The target was the UPF0435 protein GTNG_0390 of Geobacillus thermodenitrificans, taken as this sequence: MDLSKRSAENVEYMIEQLKQKLKVMNFDALKPSHFSEEWYDELKDIYEMVMKRETFSPSEMQAIVEELGNLRKK

Its site was a largely helical surface mixing nonpolar and acidic side chains. The binder was a nanobody, numbered here sequentially along its chain, which began as: QVQLQESGGGLVQAGGSLRLSCAASGFTSSINVMGWYRQAPGKEREFVAAITRGGSTIYADSVKGRFTISRDNAKNTVYLQMNSLKPEDTAVYYCAAISIRRGNLYYYWGQGTQVTVSS

The predicted pose of the binder on its target:
């Protein structure tokens, strides 16, 4: 996937991969439709950070989930 | 210069209470998580509790129901109310902060405050 291109399809891809990697139950708040391309670079930064790490502490997990929540529309 | 400054440690009898505070200064962006770790002599540092900017809390199983973490975002200060203290809670307690910037996690640590629980 060429994430250098800003697109709704790439937002959907990143969110689905994040949900799968983080294995957090009930990720309803992390639906692709809740994220606009306006914050694309910020989402991509979080995506790349998460994908290159193998494990997360409980504190790191909560920080990441909350930061993703802050990128949502409105 | 980023700093975390703990206070409130000391000596207390078993069953007693203490309240720890940690003030953060020098941060240019939001602090995503503030929390507490502890280290007893001869043991590895272990997680105690954390609280996010949005107010979500995480506790180690060994302290659930006895410790309460809270946070004042305006002051960048985190508090740990420790009730029903046991000798096993004796440790140096370290304040910790996590900041997420530009796709990286940054950890910051205080110098620690001693908590001693006598039997």
């Amino acid at each position: 996937m060429d994430l250098s291109k800003r697109s709704a399809e790439n937002v959907e891809y990143m969110i689905e991969q994040l949900k799968q990697k983080l294995k957090v139950m009930n990720f309803d708040a992390l639906k692709p439709s809740h994220f606009s391309e306006e914050w694309y670079d910020e989402l991509k930064d979080i995506y790349e950070m998460v994908m290159k790490r193998e494990t997360f502490s409980p504190s790191e997990m909560q920080a990441i989930v909350e930061e993703l929540g802050n990128l949502r529309k409105k | 210069q980023v700093q975390l400054q703990e206070s409130g440690g000391g000596l207390v009898q078993a069953g007693g209470s203490l309240r720890l505070s940690c003030a953060a200064s020098g941060f240019t962006s939001s602090i995503n998580v503030m929390g507490w770790y502890r280290q007893a002599p001869g043991k590895e540092r272990e997680f105690v509790a954390a609280i996010t900017r949005g107010g979500s809390t995480i506790y180690a199983d060994s302290v659930k129901g006895r410790f309460t973490i809270s946070r004042d975002n305006a002051k960048n200060t985190v508090y740990l109310q420790m009730n029903s203290l046991k000798p096993e809670d004796t440790a140096v307690y370290y304040c910790a902060a996590i900041s997420i910037r530009r796709g990286n996690l940054y950890y910051y640590w205080g110098q620690g405050t001693q908590v001693t629980v006598s039997s």

In the starting complex, the binder's CDR3 lay against target Met49, Ser59, Glu60, Ala63, Ile64 and Glu67. CDR2 met target Pro58, Gln62 and Glu66, while CDR1 reached Ala63 and Glu67. All structures and outcomes were computed: a prediction, not an assay, decided each verdict. Each design was made from the best so far, the incumbent, and compared with it.

Given the substitution of leucine 105 to tyrosine in CDR3, binding was expected to diminish. The leucine had rested against target Met49 and Glu60. A rigid ring with a polar tip may have suited that spot less than an aliphatic chain, although the tyrosine could not be placed reliably. The starting design remained the incumbent.

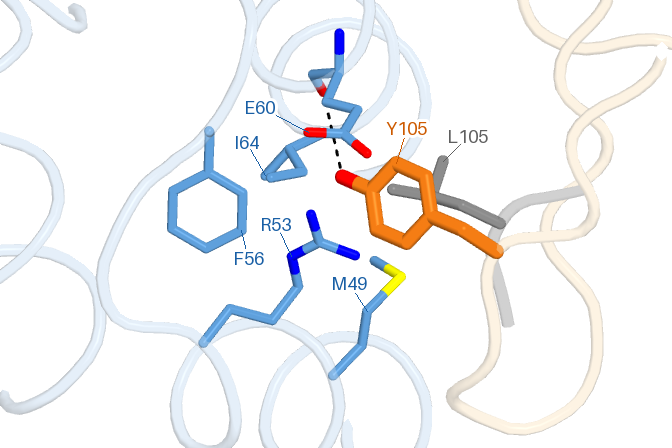
Leucine 105 to tyrosine, with the old side chain in gray, the new in orange, and target Met49, Arg53, Phe56, Glu60 and Ile64 in blue. The close-ups each come from a single predicted structure, whose polar contacts are dashed; a bond that most other predictions lack is treated as absent in the text.

With isoleucine 58 changed to lysine in CDR2, the binder's predicted hold loosened. The isoleucine had covered target Pro58 and Gln62, and a proline ring offers a nonpolar face with nothing to satisfy a charge. That mismatch was a plausible cause, but the new geometry was uncertain. The design was set aside.

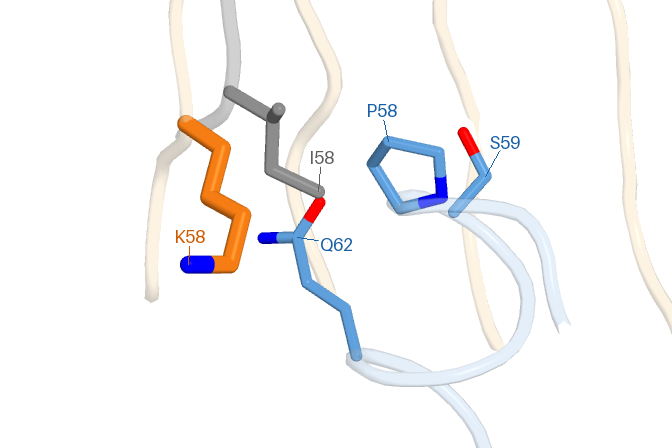
Isoleucine 58 to lysine, beside target Pro58, Ser59 and Gln62.

Incorporating isoleucine 58 to valine was predicted to reduce affinity, so isoleucine stayed. Valine is also nonpolar and branched, but has one carbon fewer. No dependable structure emerged, yet the two results together suggested that contact with target Pro58 and Gln62 required reach as well as hydrophobicity.

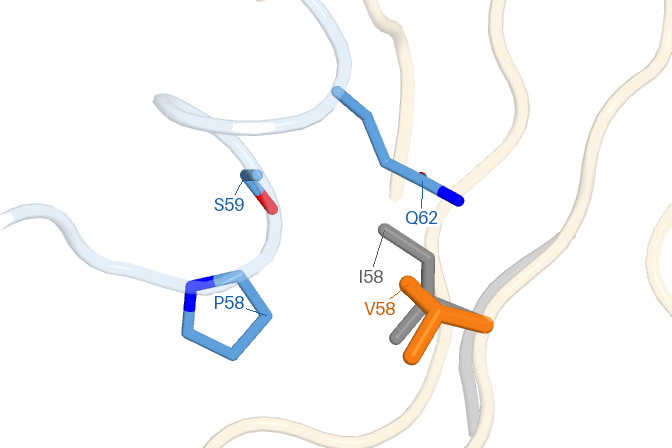
Isoleucine 58 to valine, beside target Pro58, Ser59 and Gln62.

Given isoleucine 98 to tryptophan in CDR3, expected binding was essentially unaltered. The isoleucine had lain against target Ser59 and Glu60. The position of the much larger indole was unresolved, leaving its tolerance unexplained, and the incumbent stood.

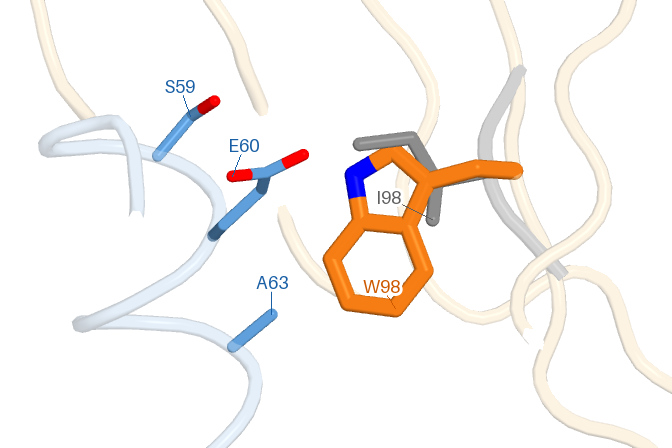
Isoleucine 98 to tryptophan, with the old binder laid onto the new pose, near target Ser59, Glu60 and Ala63.

With leucine 105 changed to methionine, the modelled hold tightened slightly. Methionine kept the contacts with target Met49 and Glu60 and also reached Ile64, perhaps because its unbranched chain was longer and more flexible. Elsewhere, binder Asn32 and Val33 gained contacts with target Ala63 and Gln62, respectively, and framework Tyr37 formed a hydrogen bond to target Ser59, while binder Thr52 lost its bond to target Glu66. This design became the incumbent.

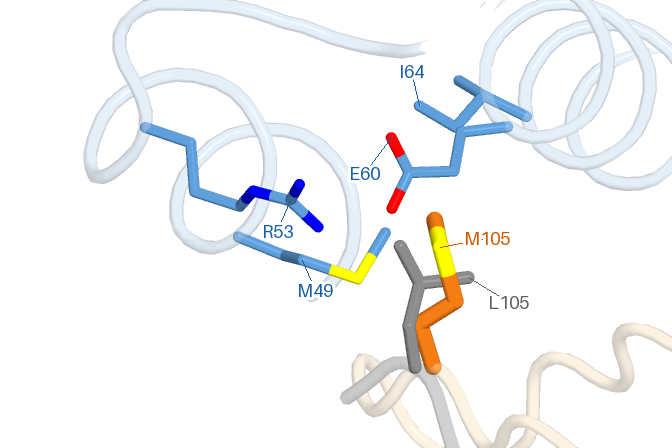
Leucine 105 to methionine, among target Met49, Arg53, Glu60 and Ile64.

Incorporating threonine 52 to phenylalanine and threonine 57 to serine, both in CDR2, reduced the computed affinity. Binder Thr52 had sat against target Gln62, which Thr57 only grazed. A bulky ring could have crowded this polar patch, but the pose was unreliable and neither substitution was tested alone. Both were dropped.

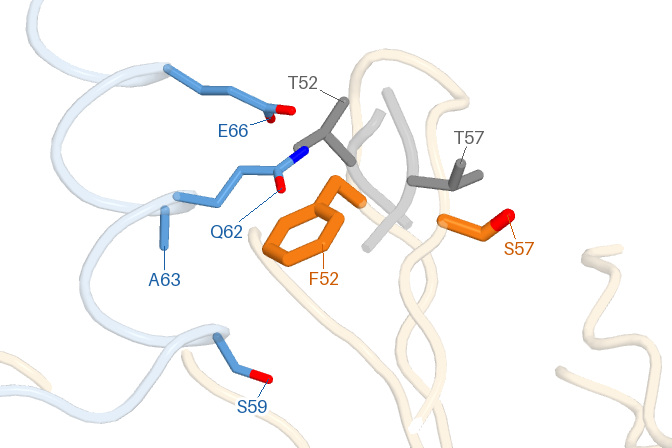
Threonine 52 to phenylalanine and threonine 57 to serine, near target Ser59, Gln62, Ala63 and Glu66.

Given arginine 53 to leucine in CDR2 and glycine 103 to glutamate in CDR3, binding was expected to be greatly diminished. The binder's Arg53 had formed a salt bridge with target Glu66 and a hydrogen bond to Asn70, neither of which a leucine side chain could supply. Binder Gly103 had brushed target Asp45, Ile46 and Met49, so glutamate may have brought like charges together. With the new arrangement uncertain, either change or both could have been responsible. The incumbent was retained.

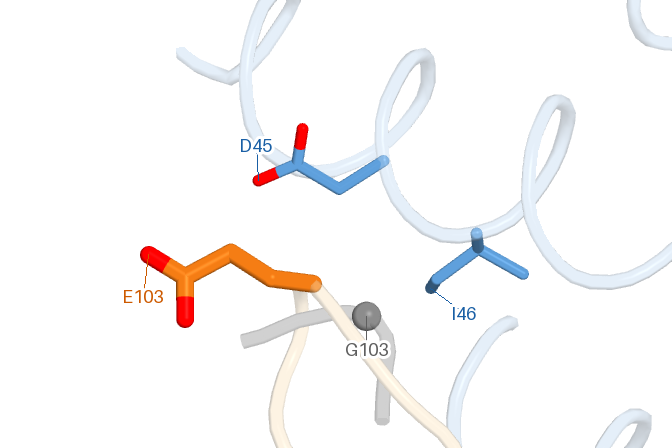
Glycine 103 to glutamate, near target Asp45 and Ile46.

With isoleucine 98 changed to valine and tyrosine 107 to aspartate, both in CDR3, the predicted hold tightened greatly. Valine preserved the isoleucine's contacts with target Ser59, Glu60 and Ala63. Aspartate still touched target Glu60, but gave up the tyrosine's hydrogen bonds to it and to the target's Arg53, and set one negative charge near another. These local contacts did not explain the gain.

Farther away, binder Val33 met target Ser59, binder Tyr37 bonded to that serine's backbone, and binder Thr52 recovered its hydrogen bond to target Glu66. The smaller side chains may have let the nanobody seat itself better, though neither could be credited alone. Both passed into the new incumbent.

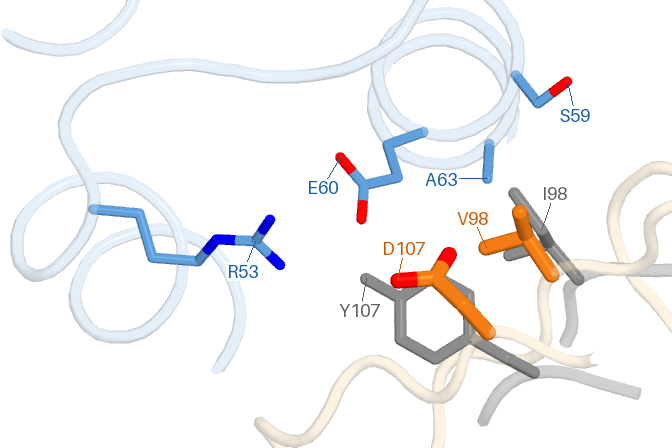
Isoleucine 98 to valine and tyrosine 107 to aspartate, with target Arg53, Ser59, Glu60 and Ala63.

Incorporating isoleucine 100 to valine and glycine 103 to leucine in CDR3 was predicted to reduce affinity sharply. Valine still met target Ala63, Ile64 and Glu67 but no longer reached Met49, while leucine lay against target Asp45, which the glycine had scarcely touched. Although some contacts appeared elsewhere, the hydrogen bonds from binder Asn32 to target Glu67 and from binder Thr52 to target Glu66 disappeared. Lost nonpolar contact, or a loop reshaped without its flexible glycine, might have accounted for the decline. Neither substitution was kept.

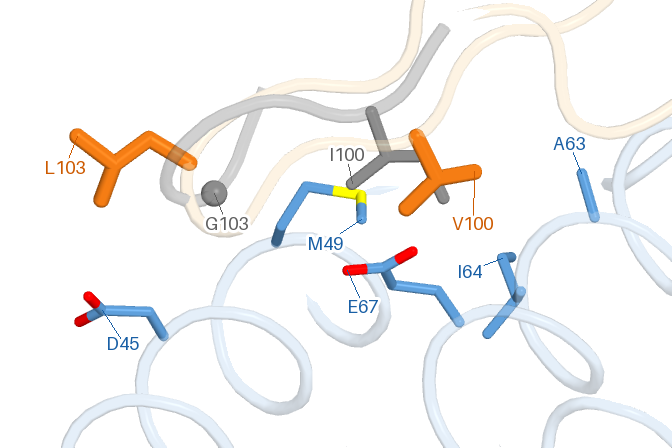
Isoleucine 100 to valine and glycine 103 to leucine, with target Asp45, Met49, Ala63, Ile64 and Glu67.

Given threonine 52 to asparagine, binding was expected to improve. Asparagine stayed against target Gln62 and Glu66 but lacked the threonine's hydrogen bond to Glu66, and the backbone bond from binder Gly54 was lost too. In exchange, that glutamate gained a hydrogen bond from binder Asn32 and a salt bridge with binder Arg53. The benefit therefore seemed indirect, arising from how the neighbors engaged the carboxylate. This design became the incumbent.

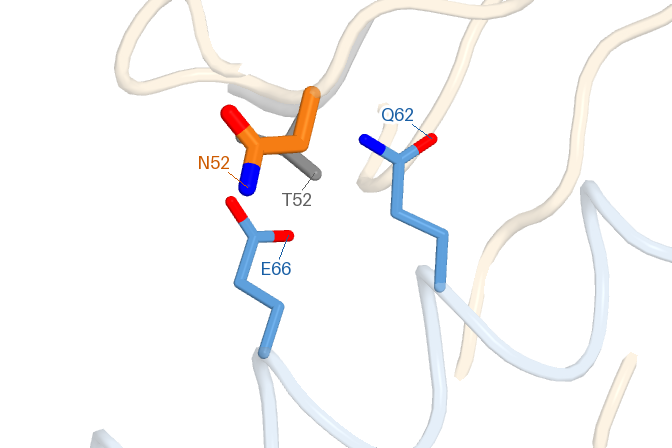
Threonine 52 to asparagine, beside target Gln62 and Glu66.

With methionine 105 changed to isoleucine, the computed hold was about the same. In the incumbent, methionine touched target Phe56, Glu60 and Ile64; isoleucine traded Phe56 for Met49, apparently one nonpolar contact for a comparable one. Binder Arg53 also lost its salt bridges to target Glu66 and Glu67 without evident cost, a caution against resting an explanation on those bridges alone. Methionine stayed.

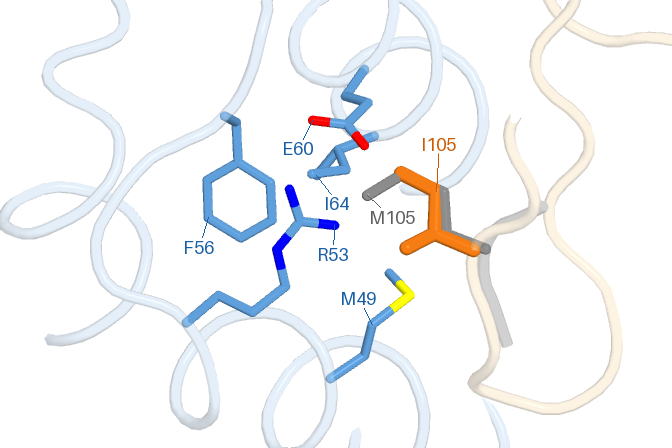
Methionine 105 to isoleucine, among target Met49, Arg53, Phe56, Glu60 and Ile64.

Incorporating methionine 105 to leucine, a return to the starting residue, did not appreciably alter predicted affinity. Leucine likewise met target Met49 in place of Phe56 and kept Glu60 and Ile64. Methionine's slight earlier advantage was thus not evident in this background, although the incumbent stood.

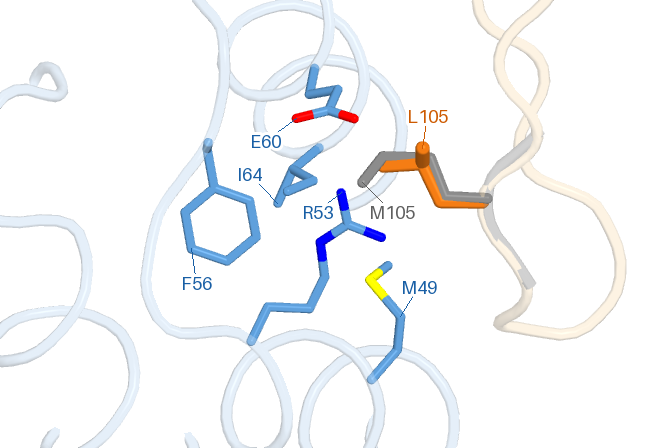
Methionine 105 to leucine, among target Met49, Arg53, Phe56, Glu60 and Ile64.

Given asparagine 32 to arginine in CDR1, expected binding was diminished. The asparagine had touched target Ala63 and hydrogen-bonded to both Glu66 and Glu67. Arginine kept the Ala63 contact and formed a salt bridge with Glu67, but no longer engaged Glu66. Binder Arg102 gained a salt bridge to target Asp45, whereas binder Tyr37 lost its hydrogen bonds to target Ser57 and the Ser59 backbone. The long side chain may have shifted the binder at a cost that the charge pairing did not repay. Asparagine was retained.

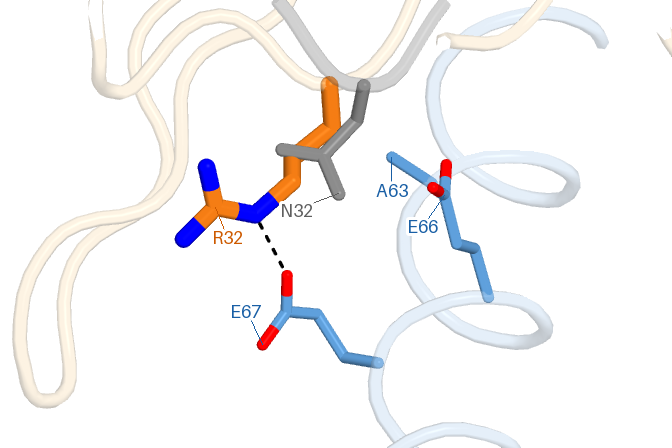
Asparagine 32 to arginine, near target Ala63, Glu66 and Glu67.

With asparagine 52 changed to serine, the modelled hold was essentially unchanged. Serine kept the contact with target Gln62 and replaced packing against Glu66 with a hydrogen bond. That glutamate regained its bond to the backbone of binder Gly54 but lost those to binder Asn32 and the backbone of binder Arg53. The exchanges appeared to balance, and the incumbent remained.

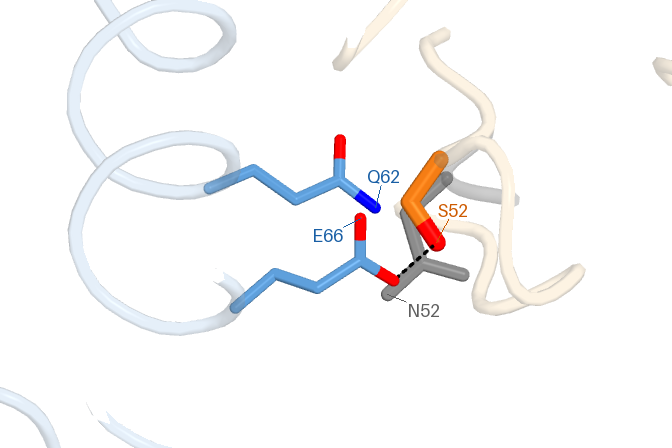
Asparagine 52 to serine, beside target Gln62 and Glu66.

Incorporating methionine 105 to tyrosine greatly reduced the predicted affinity. The ring kept target Phe56 and Glu60, added Met49 and hydrogen-bonded to the target's Arg53, which also gained a salt bridge with binder Asp107. However, contact with target Ile64 was lost, binder Asn32 parted from target Ala63 and Glu66, and binder Tyr37 lost its bond to target Ser57. Tyrosine had now fared poorly here in two backgrounds, suggesting that accommodating its ring disturbed the wider fit. The design was discarded.

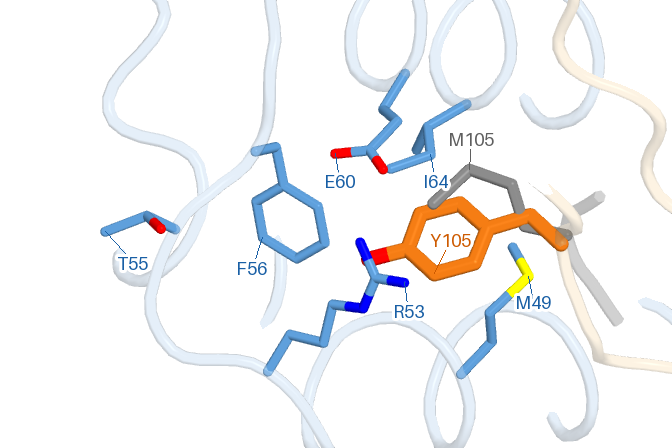
Methionine 105 to tyrosine, among target Met49, Arg53, Thr55, Phe56, Glu60 and Ile64.

The best design overall carried threonine 52 to asparagine, isoleucine 98 to valine, leucine 105 to methionine and tyrosine 107 to aspartate. It was predicted to bind far better than the start, and its interface was modelled with moderate confidence. Its sequence was: QVQLQESGGGLVQAGGSLRLSCAASGFTSSINVMGWYRQAPGKEREFVAAINRGGSTIYADSVKGRFTISRDNAKNTVYLQMNSLKPEDTAVYYCAAVSIRRGNMYDYWGQGTQVTVSS

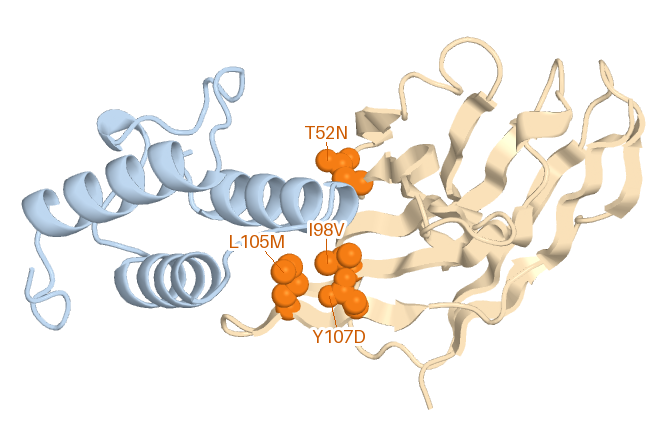
The whole final complex, with the target in pale blue, the binder in pale orange and the side chains that differ from the start as orange spheres.

Against this target, the predictions favored a binder with aliphatic side chains of sufficient reach: Ile58 on target Pro58 and Gln62, Ile100 on target Ala63, Ile64 and Glu67, and methionine, leucine or isoleucine at position 105 beside target Ile64. They also favored binder Val98 and Asp107 as a pair, despite the nearby charge of target Glu60. Target Glu66 and Glu67 were best met by a polar network of binder Asn32, Arg53 and either asparagine or serine at position 52, while framework Tyr37 bonded to target Ser57 and Ser59.

The predictions disfavored tyrosine at binder position 105, lysine or valine at 58, and arginine at 32. They also disfavored three binder combinations whose members were not tested separately: Phe52 with Ser57, Leu53 with Glu103, and Val100 with Leu103. On the whole, they favored modest side chains that preserved contacts across the site over larger ones that added a local bond at the expense of others.